# Mutations in a nanobody designed against an archaeal DNA ligase D phosphoesterase domain

## Starting design

The starting design was a 123-residue nanobody (VHH), modelled with all three of its CDR loops against an archaeal protein containing a DNA ligase D 3'-phosphoesterase domain.

Target sequence: MKSKFVIHEHFSKRKHFDFRFEVGDHLESYAIPKEFPIDSTKRLAVFVGLRPLSALTFEGIIEEGSYGAGKIVIWDSGDIEFSENTDKKKHFILYGNKIKGEFSMINFKDKNWLLSKKD

Starting nanobody: QVQLQESGGGLVQPGGSLRLSCAASGDFSSIYRVGWYRQAPGHQRELVAVKEPAFPPIYTESVKGRFTISRDNARKMVYLQMNSLKPEDTAVYYCNAETQEISEYSVDIDDYWGQGTQVTVSS

The two are predicted to dock like this:
Amino acid sequence: MKSKFVIHEHFSKRKHFDFRFEVGDHLESYAIPKEFPIDSTKRLAVFVGLRPLSALTFEGIIEEGSYGAGKIVIWDSGDIEFSENTDKKKHFILYGNKIKGEFSMINFKDKNWLLSKKD
Amino acid sequence: QVQLQESGGGLVQPGGSLRLSCAASGDFSSIYRVGWYRQAPGHQRELVAVKEPAFPPIYTESVKGRFTISRDNARKMVYLQMNSLKPEDTAVYYCNAETQEISEYSVDIDDYWGQGTQVTVSS
């Protein structure tokens, strides 16, 4: 199945990345405290809920007074193609401008996932 | 820690309006997502509306176009404007806040709830 993804760079008090991809009529959103992986290094990705599809193209500023106040920019975006997408495992290919290739996500506790690029 | 207190519930005629308020105290700036839920007798608690920064609110289908959630950071308030009320909107309404804390090794998410306020729409 072919869908869309966006990786946002979020310039807040604690800079992080948000990985979002289309599932049905919403996006699933995962917060990544460190950098998006470019190799087999495992990165924490935490499910933070659903987002409207309009987030695929969003850039802007979150106002002071809310958690995450700061600037959000698109770091990468493109097509995502799943070979597996379950509550425990996800395997997919990213066709981005910066990020390309095969990735996996493994759920290990509650909302916590390990995300890595496959070799 | 966050504490939430709802107000503004009451008895109203069908077609009427109410504005629910939720006063937040404690670490308001740690709140990322705010929401309103409701629970009618004999039913499970259900989502009414949720709002997070940067994105449009999400509403349950039965209240779309009638209810509006908003957040006032300066006043540390969350609101639910309820218009065109129907008897099926009768429920206890709960304010919800989701906090986030991102560190190098974790993303912690916690939920806080108010005690609820009764909304009754007479027949």
């Amino acid at each position: 199945m072919k869908s869309k993804f966006v990786i946002h760079e979020h310039f807040s008090k604690r800079k992080h990345f948000d990985f979002r991809f289309e599932v049905g009529d919403h996006l699933e959103s995962y917060a990544i405290p460190k950098e998006f992986p470019i190799d087999s290094t495992k990165r924490l990705a935490v499910f933070v809920g659903l987002r409207p599809l309009s987030a695929l193209t969003f850039e802007g500023i979150i106002e002071e007074g809310s958690y995450g106040a700061g600037k959000i920019v698109i770091w990468d975006s493109g097509d995502i193609e799943f070979s597996e997408n379950t509550d425990k495992k996800k395997h997919f290919i990213l066709y981005g401008n910066k990020i390309k290739g095969e990735f996996s996500m493994i759920n290990f506790k509650d909302k916590n996932w390990l995300l890595s690029k496959k070799d | 820690q966050v504490q939430l207190q709802e107000s503004g519930g009451g008895l109203v005629q069908p077609g009427g309006s109410l504005r629910l308020s939720c006063a937040a105290s404690g670490d308001f700036s740690s709140i990322y997502r705010v929401g309103w839920y409701r629970q009618a007798p004999g039913h499970q608690r259900e989502l009414v509306a949720v709002k997070e920064p940067a994105f449009p609110p999400i509403y349950t289908e039965s209240v779309k176009g009638r209810f509006t959630i908003s957040r006032d950071n300066a006043r540390k308030m969350v609101y639910l404007q309820m218009n065109s009320l129907k008897p099926e909107d009768t429920a206890v309404y709960y304010c919800n806040a989701e906090t986030q804390e991102i560190s190098e090794y974790s993303v912690d998410i916690d939920d806080y709830w108010g005690q609820g306020t009764q909304v009754t729409v007479s027949s």

Residues are numbered sequentially along each chain, not by an antibody scheme. All structures and effects on binding were predicted by computer, and none was measured.

In CDR1, Ser29 and Ile31 formed backbone hydrogen bonds with target Tyr67. Tyr32 hydrogen-bonded to target Arg51, while Arg33 bonded to the backbone of target Val48 and brought its own positive charge near Arg51. In CDR2, Glu52 formed a salt bridge with the same arginine, Ala54 lay against target Phe58 and Ile62, and Phe55 sat among target Arg20, Arg51, Pro52, Ala55 and Phe58. CDR3 ran across target Tyr67, Pro33, Lys34, Val46 and Val48.

Each trial was built on, and compared with, the best design so far, called the reference. The starting design was the first reference.

## Trial 1: S29Q and E104D

S29Q in CDR1 with E104D in CDR3 made no appreciable difference to the calculation. Gln29 kept the hydrogen bond that Ser29 had made with target Tyr67, as expected for a bond between backbones. The shorter Asp104 only grazed target Pro33 and Lys34, whereas Glu104 had rested against the lysine. The reference was retained.

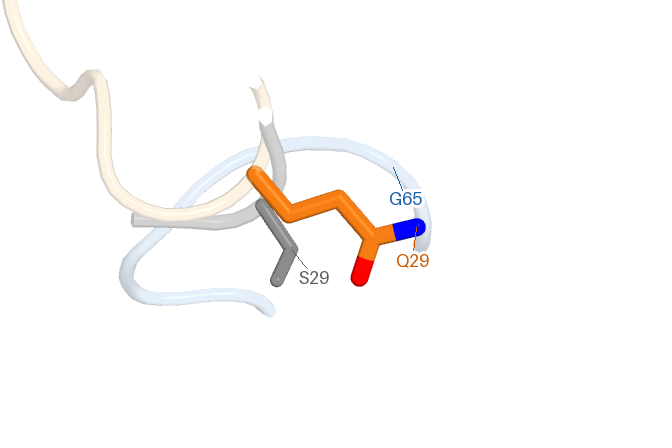
The S29Q site near target Gly65, with the old side chain in gray, the new one in orange and the target in blue. Each close-up shows one of several predicted models, with close polar atoms joined by dashes; the discussion ignores those that don't recur across predictions.

## Trial 2: P53N and Q100Y

P53N in CDR2 with Q100Y in CDR3 was computed to be about neutral. Asn53 preserved the proline's contact with target Ile62 and added a hydrogen bond to the backbone of target Tyr67. Tyr100 lay against Tyr67, as Gln100 had, and bonded to it through its own backbone. However, binder Ile31 and Ile102 lost their hydrogen bonds to Tyr67, and framework Asn73 left target Gly65. Gains and losses around this target loop may have cancelled, and neither mutation was kept.

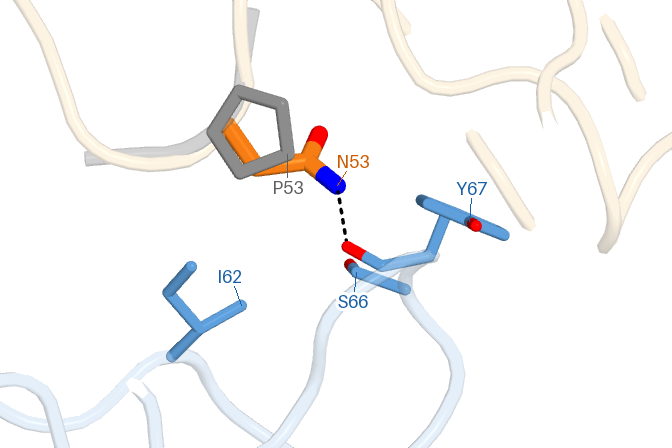
P53N shown with target Ile62, Ser66 and Tyr67.

## Trial 3: P53N and A54I

The calculation favored P53N combined with its CDR2 neighbor A54I. Ile54 presented a larger hydrophobic side chain to target Phe58 and Ile62, while Asn53 gave up the proline's contact with Ile62 and only brushed target Ser66 and Tyr67. Binder Gln100 gained a backbone hydrogen bond to Tyr67, and Ile31, Asn73 and Ile102 lost the same contacts as in trial 2. Fuller coverage of the nonpolar patch was a plausible cause, although A54I was not tested alone. This design became the reference.

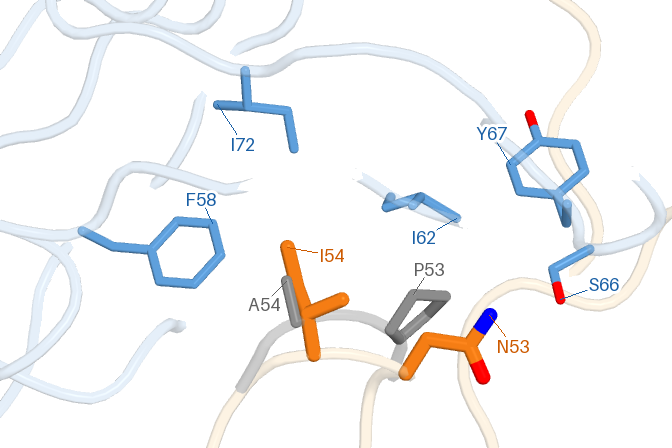
A54I and P53N shown with target Phe58, Ile62, Ser66, Tyr67 and Ile72.

## Trial 4: S29F and E52D

S29F in CDR1 and E52D in CDR2 were together computed to be strongly favorable. Phe29, like the serine before it, made only glancing contact with target Tyr67. Asp52 kept both the packing and the salt bridge with target Arg51, using a side chain one methylene shorter, and binder Ile54 now also reached target Ile72. The shorter acid may have let CDR2 settle closer, but the contacts changed too little to explain so large a gain. Both mutations were carried into the new reference.

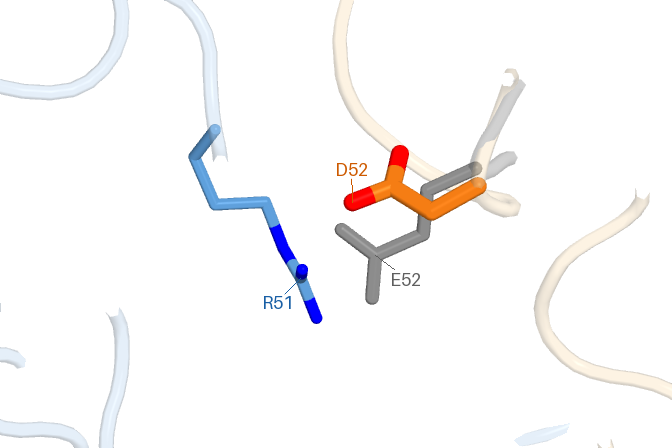
E52D shown with target Arg51.

## Trial 5: S103A and I109P

Two CDR3 mutations, S103A and I109P, were strongly disfavored by the calculation. Binder position 103 stayed at the fringe of target Arg14 and Pro33. Ile109 had covered target Val48, whereas Pro109 touched target Val46 and Lys111 instead. Proline restricts the backbone and lacks an amide hydrogen, so it may have distorted the loop as well as withdrawing from Val48. The reference was unchanged.

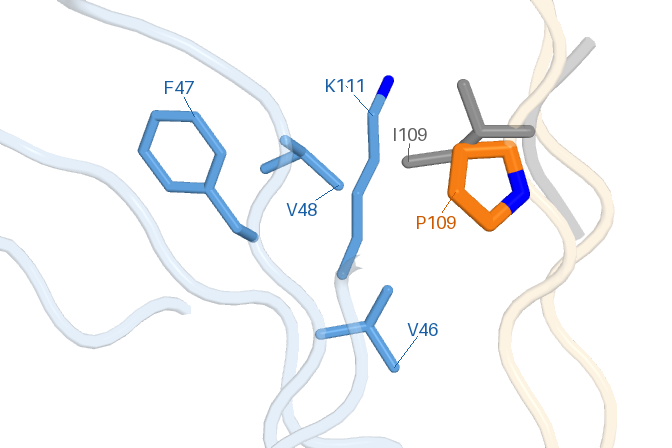
I109P shown with target Val46, Phe47, Val48 and Lys111.

## Trial 6: F29S and Y32K

Reverting F29S while introducing Y32K, both in CDR1, left the computed outcome essentially level. Ser29 was marginal to target Gly65 and Tyr67. Lys32 maintained the tyrosine's packing against Tyr67 but placed a positive charge near target Arg51, and binder Ile54 lost touch with target Ile72. The result suggested that neither aromatic ring was essential. The existing reference, with Phe29 and Tyr32, stood.

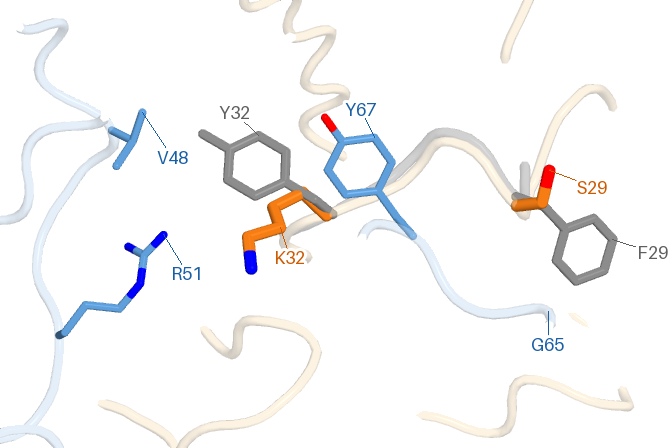
Y32K and F29S shown with target Val48, Arg51, Gly65 and Tyr67.

## Trial 7: I58V and Q100Y

I58V at the end of CDR2, paired with Q100Y, was computed to be highly unfavorable. Val58 met the same target residues as Ile58 (His26, Leu50, Arg51 and Pro52) with a smaller side chain. Tyr100 kept the contacts with target Tyr67 and extended to target Val48, but binder Ile109 lost Val48 and binder Val107 lost target Ala31. Binder Tyr32 and Pro56 gained packing, while framework Glu61 approached the similarly charged target Asp25.

Because Q100Y had been tolerated in trial 2, looser packing at position 58 was one candidate cause, though that trial had used a different reference. The pair was discarded.

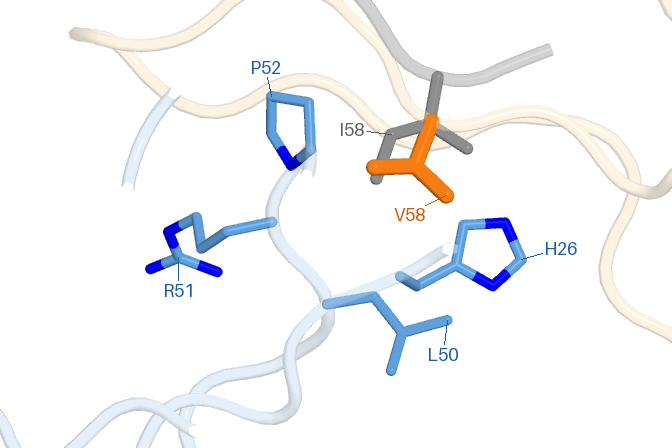
I58V shown with target His26, Leu50, Arg51 and Pro52.

## Trial 8: I54V and V107F

The calculation strongly disfavored I54V in CDR2 with V107F in CDR3. Val54 still reached target Phe58, Ile62 and Ile72. Phe107 kept the valine's contacts with target Ala31 and Val46 but exchanged target Pro33 for Val48. An aromatic ring may have been too bulky for a site that had accommodated a compact, branched side chain. Neither mutation was adopted.

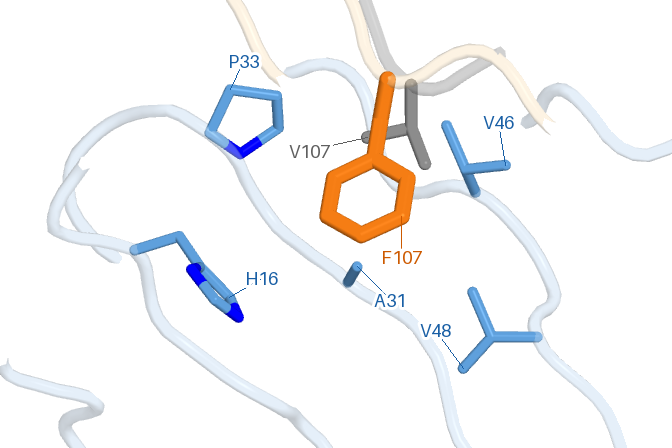
V107F shown with target His16, Ala31, Pro33, Val46 and Val48.

## Trial 9: D52T and S106L

D52T in CDR2 with S106L in CDR3 proved markedly unfavorable in the calculation. Thr52 still lay against target Arg51 but, being uncharged, could not form the salt bridge. Leu106, like the serine, scarcely met target Pro33 and Leu44. The lost charge pair was the likelier explanation, although a cost from the leucine could not be excluded. The reference kept Asp52 and Ser106.

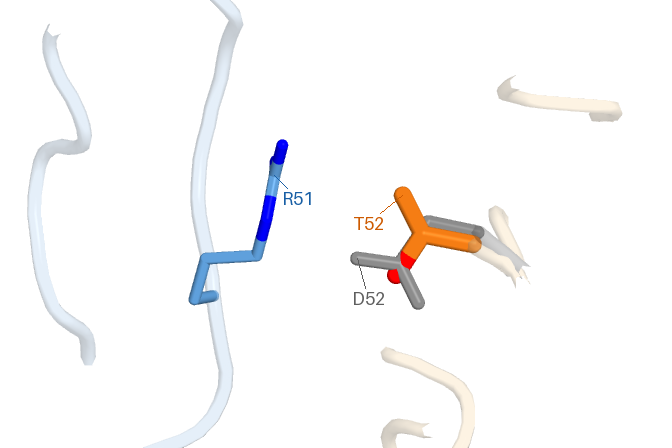
D52T shown with target Arg51.

## Trial 10: I54Q and S106Y

The combination of I54Q and S106Y was disfavored by the calculation. Gln54 stayed against target Ile62 and Ile72 but lost target Phe58, and its polar amide was probably a poor match for this hydrophobic patch. Despite its size, binder Tyr106 remained as peripheral to target Pro33 and Leu44 as the serine had been. The reference was retained.

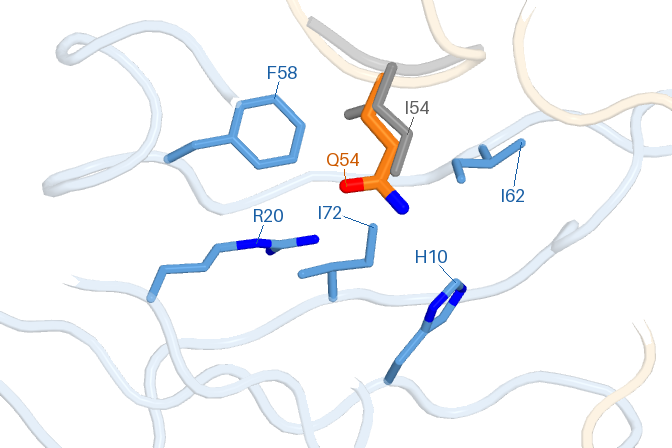
I54Q shown with target His10, Arg20, Phe58, Ile62 and Ile72.

## Trial 11: I54V and Y105H

I54V, this time with Y105H in CDR3, had little computed effect. Val54 again preserved the contacts with target Phe58, Ile62 and Ile72. His105 only skimmed target Lys34 and Leu44, where Tyr105 had rested on the lysine. Valine thus appeared acceptable at binder position 54, which pointed to V107F as the probable source of the penalty in trial 8. The reference did not change.

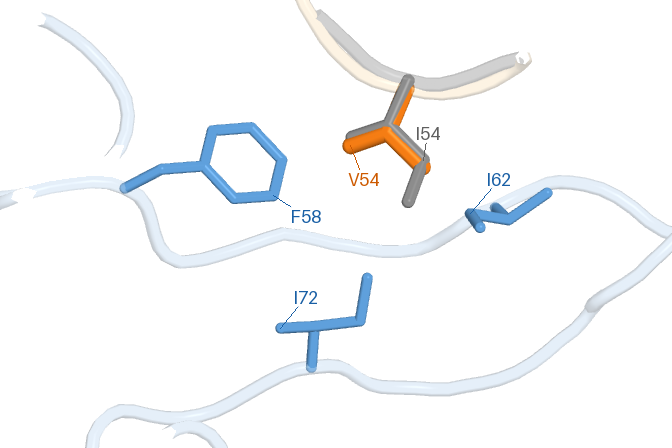
I54V shown with target Phe58, Ile62 and Ile72.

## Trial 12: Y32N and R33N

The adjacent CDR1 mutations Y32N and R33N were computed to be favorable. Asn32 continued to lie against target Tyr67. In the reference, Arg33 had held a positive charge near target Arg51; Asn33 instead hydrogen-bonded to that arginine and to the backbone of target Val48. Elsewhere, binder Glu98 gained a salt bridge with target Lys111, binder Pro56 met target Pro52, and framework Glu61 moved near target Asp25.

Replacing a repulsion with hydrogen bonds was a reasonable explanation, but the contributions of the two mutations were not separated. This design became the reference.

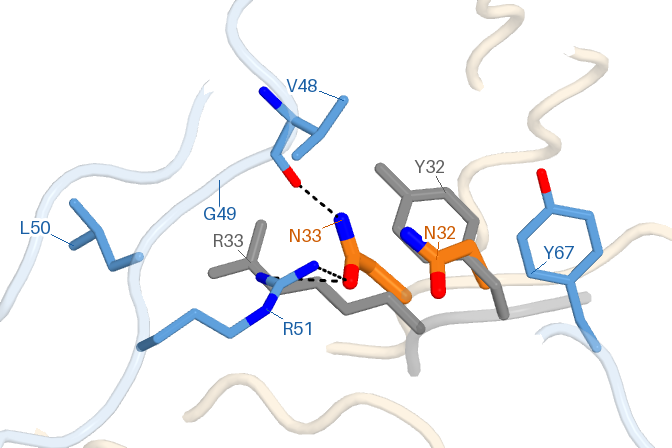
R33N and Y32N shown with target Val48, Gly49, Leu50, Arg51 and Tyr67.

## Trial 13: N32L and S106W

N32L in CDR1 with S106W in CDR3 was computed to be unfavorable. Leu32 kept the contact with target Tyr67 and added target Val48, while binder Ile109 lost both Val46 and Val48 on the target. Trp106 had only slight contact with target Pro33 and Leu44. Tyrosine and lysine had been accommodated at position 32, so size alone was an unlikely cause there; either mutation could have shifted CDR3. Both were dropped.

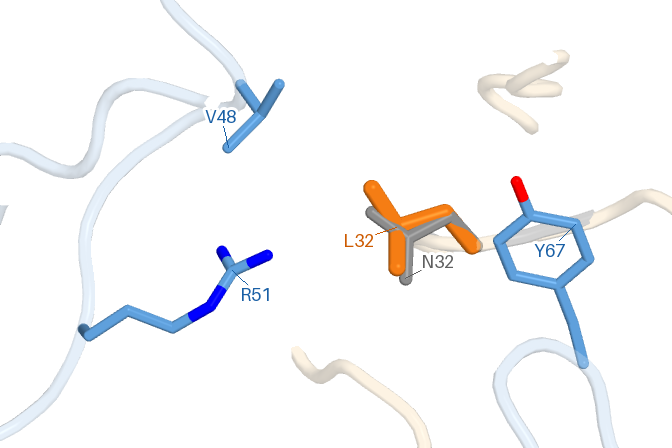
N32L shown with target Val48, Arg51 and Tyr67.

## Trial 14: D52W and I102V

D52W in CDR2 with I102V in CDR3 was heavily disfavored by the calculation. Trp52 spread over target Leu50, Arg51 and Pro52 but made no salt bridge. Binder Asn33 also lost its hydrogen bonds to target Val48 and Arg51, and binder Ile54 lost target Ile72. Val102 retained target Arg14 and His16 and added Pro33. Together with trial 9, this suggested that neither a small neutral residue nor a large aromatic one could replace the acid facing Arg51. The reference was kept.

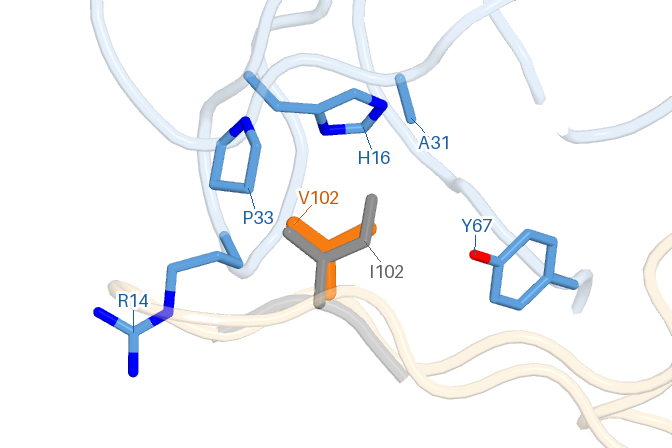
I102V shown with target Arg14, His16, Ala31, Pro33 and Tyr67.

## Trial 15: E98Q and Q100Y

The calculation was largely indifferent to the CDR3 pair E98Q and Q100Y. Gln98 gave up the salt bridge with target Lys111. Tyr100 lay against target Val48 and Tyr67, as the glutamine had, bonded to Tyr67 through its backbone, and added a hydrogen bond to target Arg51. Binder Glu104 gained a salt bridge with target Lys34, while binder Ile109 lost Val48. These exchanges may have offset one another, and the reference stood.

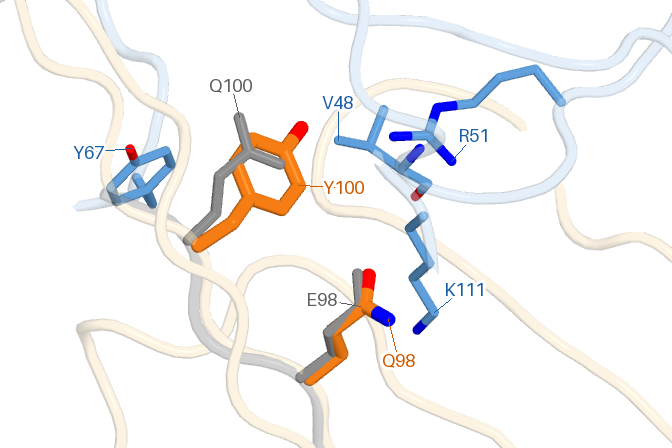
Q100Y and E98Q shown with target Val48, Arg51, Tyr67 and Lys111.

## Final design

The best design was that of trial 12, carrying S29F, Y32N, R33N, E52D, P53N and A54I. The calculation strongly favored it over the starting design, and its interface was predicted with confidence.

Final nanobody: QVQLQESGGGLVQPGGSLRLSCAASGDFFSINNVGWYRQAPGHQRELVAVKDNIFPPIYTESVKGRFTISRDNARKMVYLQMNSLKPEDTAVYYCNAETQEISEYSVDIDDYWGQGTQVTVSS

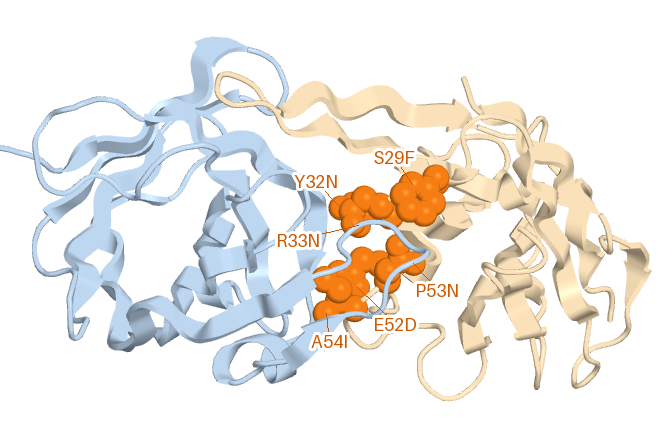
The final complex, with the target in pale blue, the binder in pale orange and the side chains that differ from the start as orange spheres.

## What the predictions favored at this site

Because mutations were made in pairs, the preferences at single positions were inferences. Target Arg51 appeared central. The predictions favored an acid opposite it at binder position 52, with aspartate in the best designs, and a neutral hydrogen-bonding asparagine at position 33. Beside these, the target patch of Phe58, Ile62 and Ile72 suited isoleucine or valine at position 54. Binder Phe55, which was never varied, and Ile58 completed the packing around target Arg51 and Pro52.

In CDR3, the predictions favored keeping the branched hydrophobic Val107 and Ile109 over target Pro33, Val46 and Val48. Target Tyr67 was held by binder Asn32, Asn53 and Gln100 in the final model. Binder positions 29, 104 and 105 seemed tolerant, and the salt bridge from binder Glu98 to target Lys111 seemed replaceable.

The changes to avoid, judged from the disfavored pairs, were loss of the charge at binder position 52, a polar side chain at 54, a smaller one at 58, an aromatic ring at 107 and proline at 109. Larger residues at 106 gained no contacts and appeared only in disfavored designs.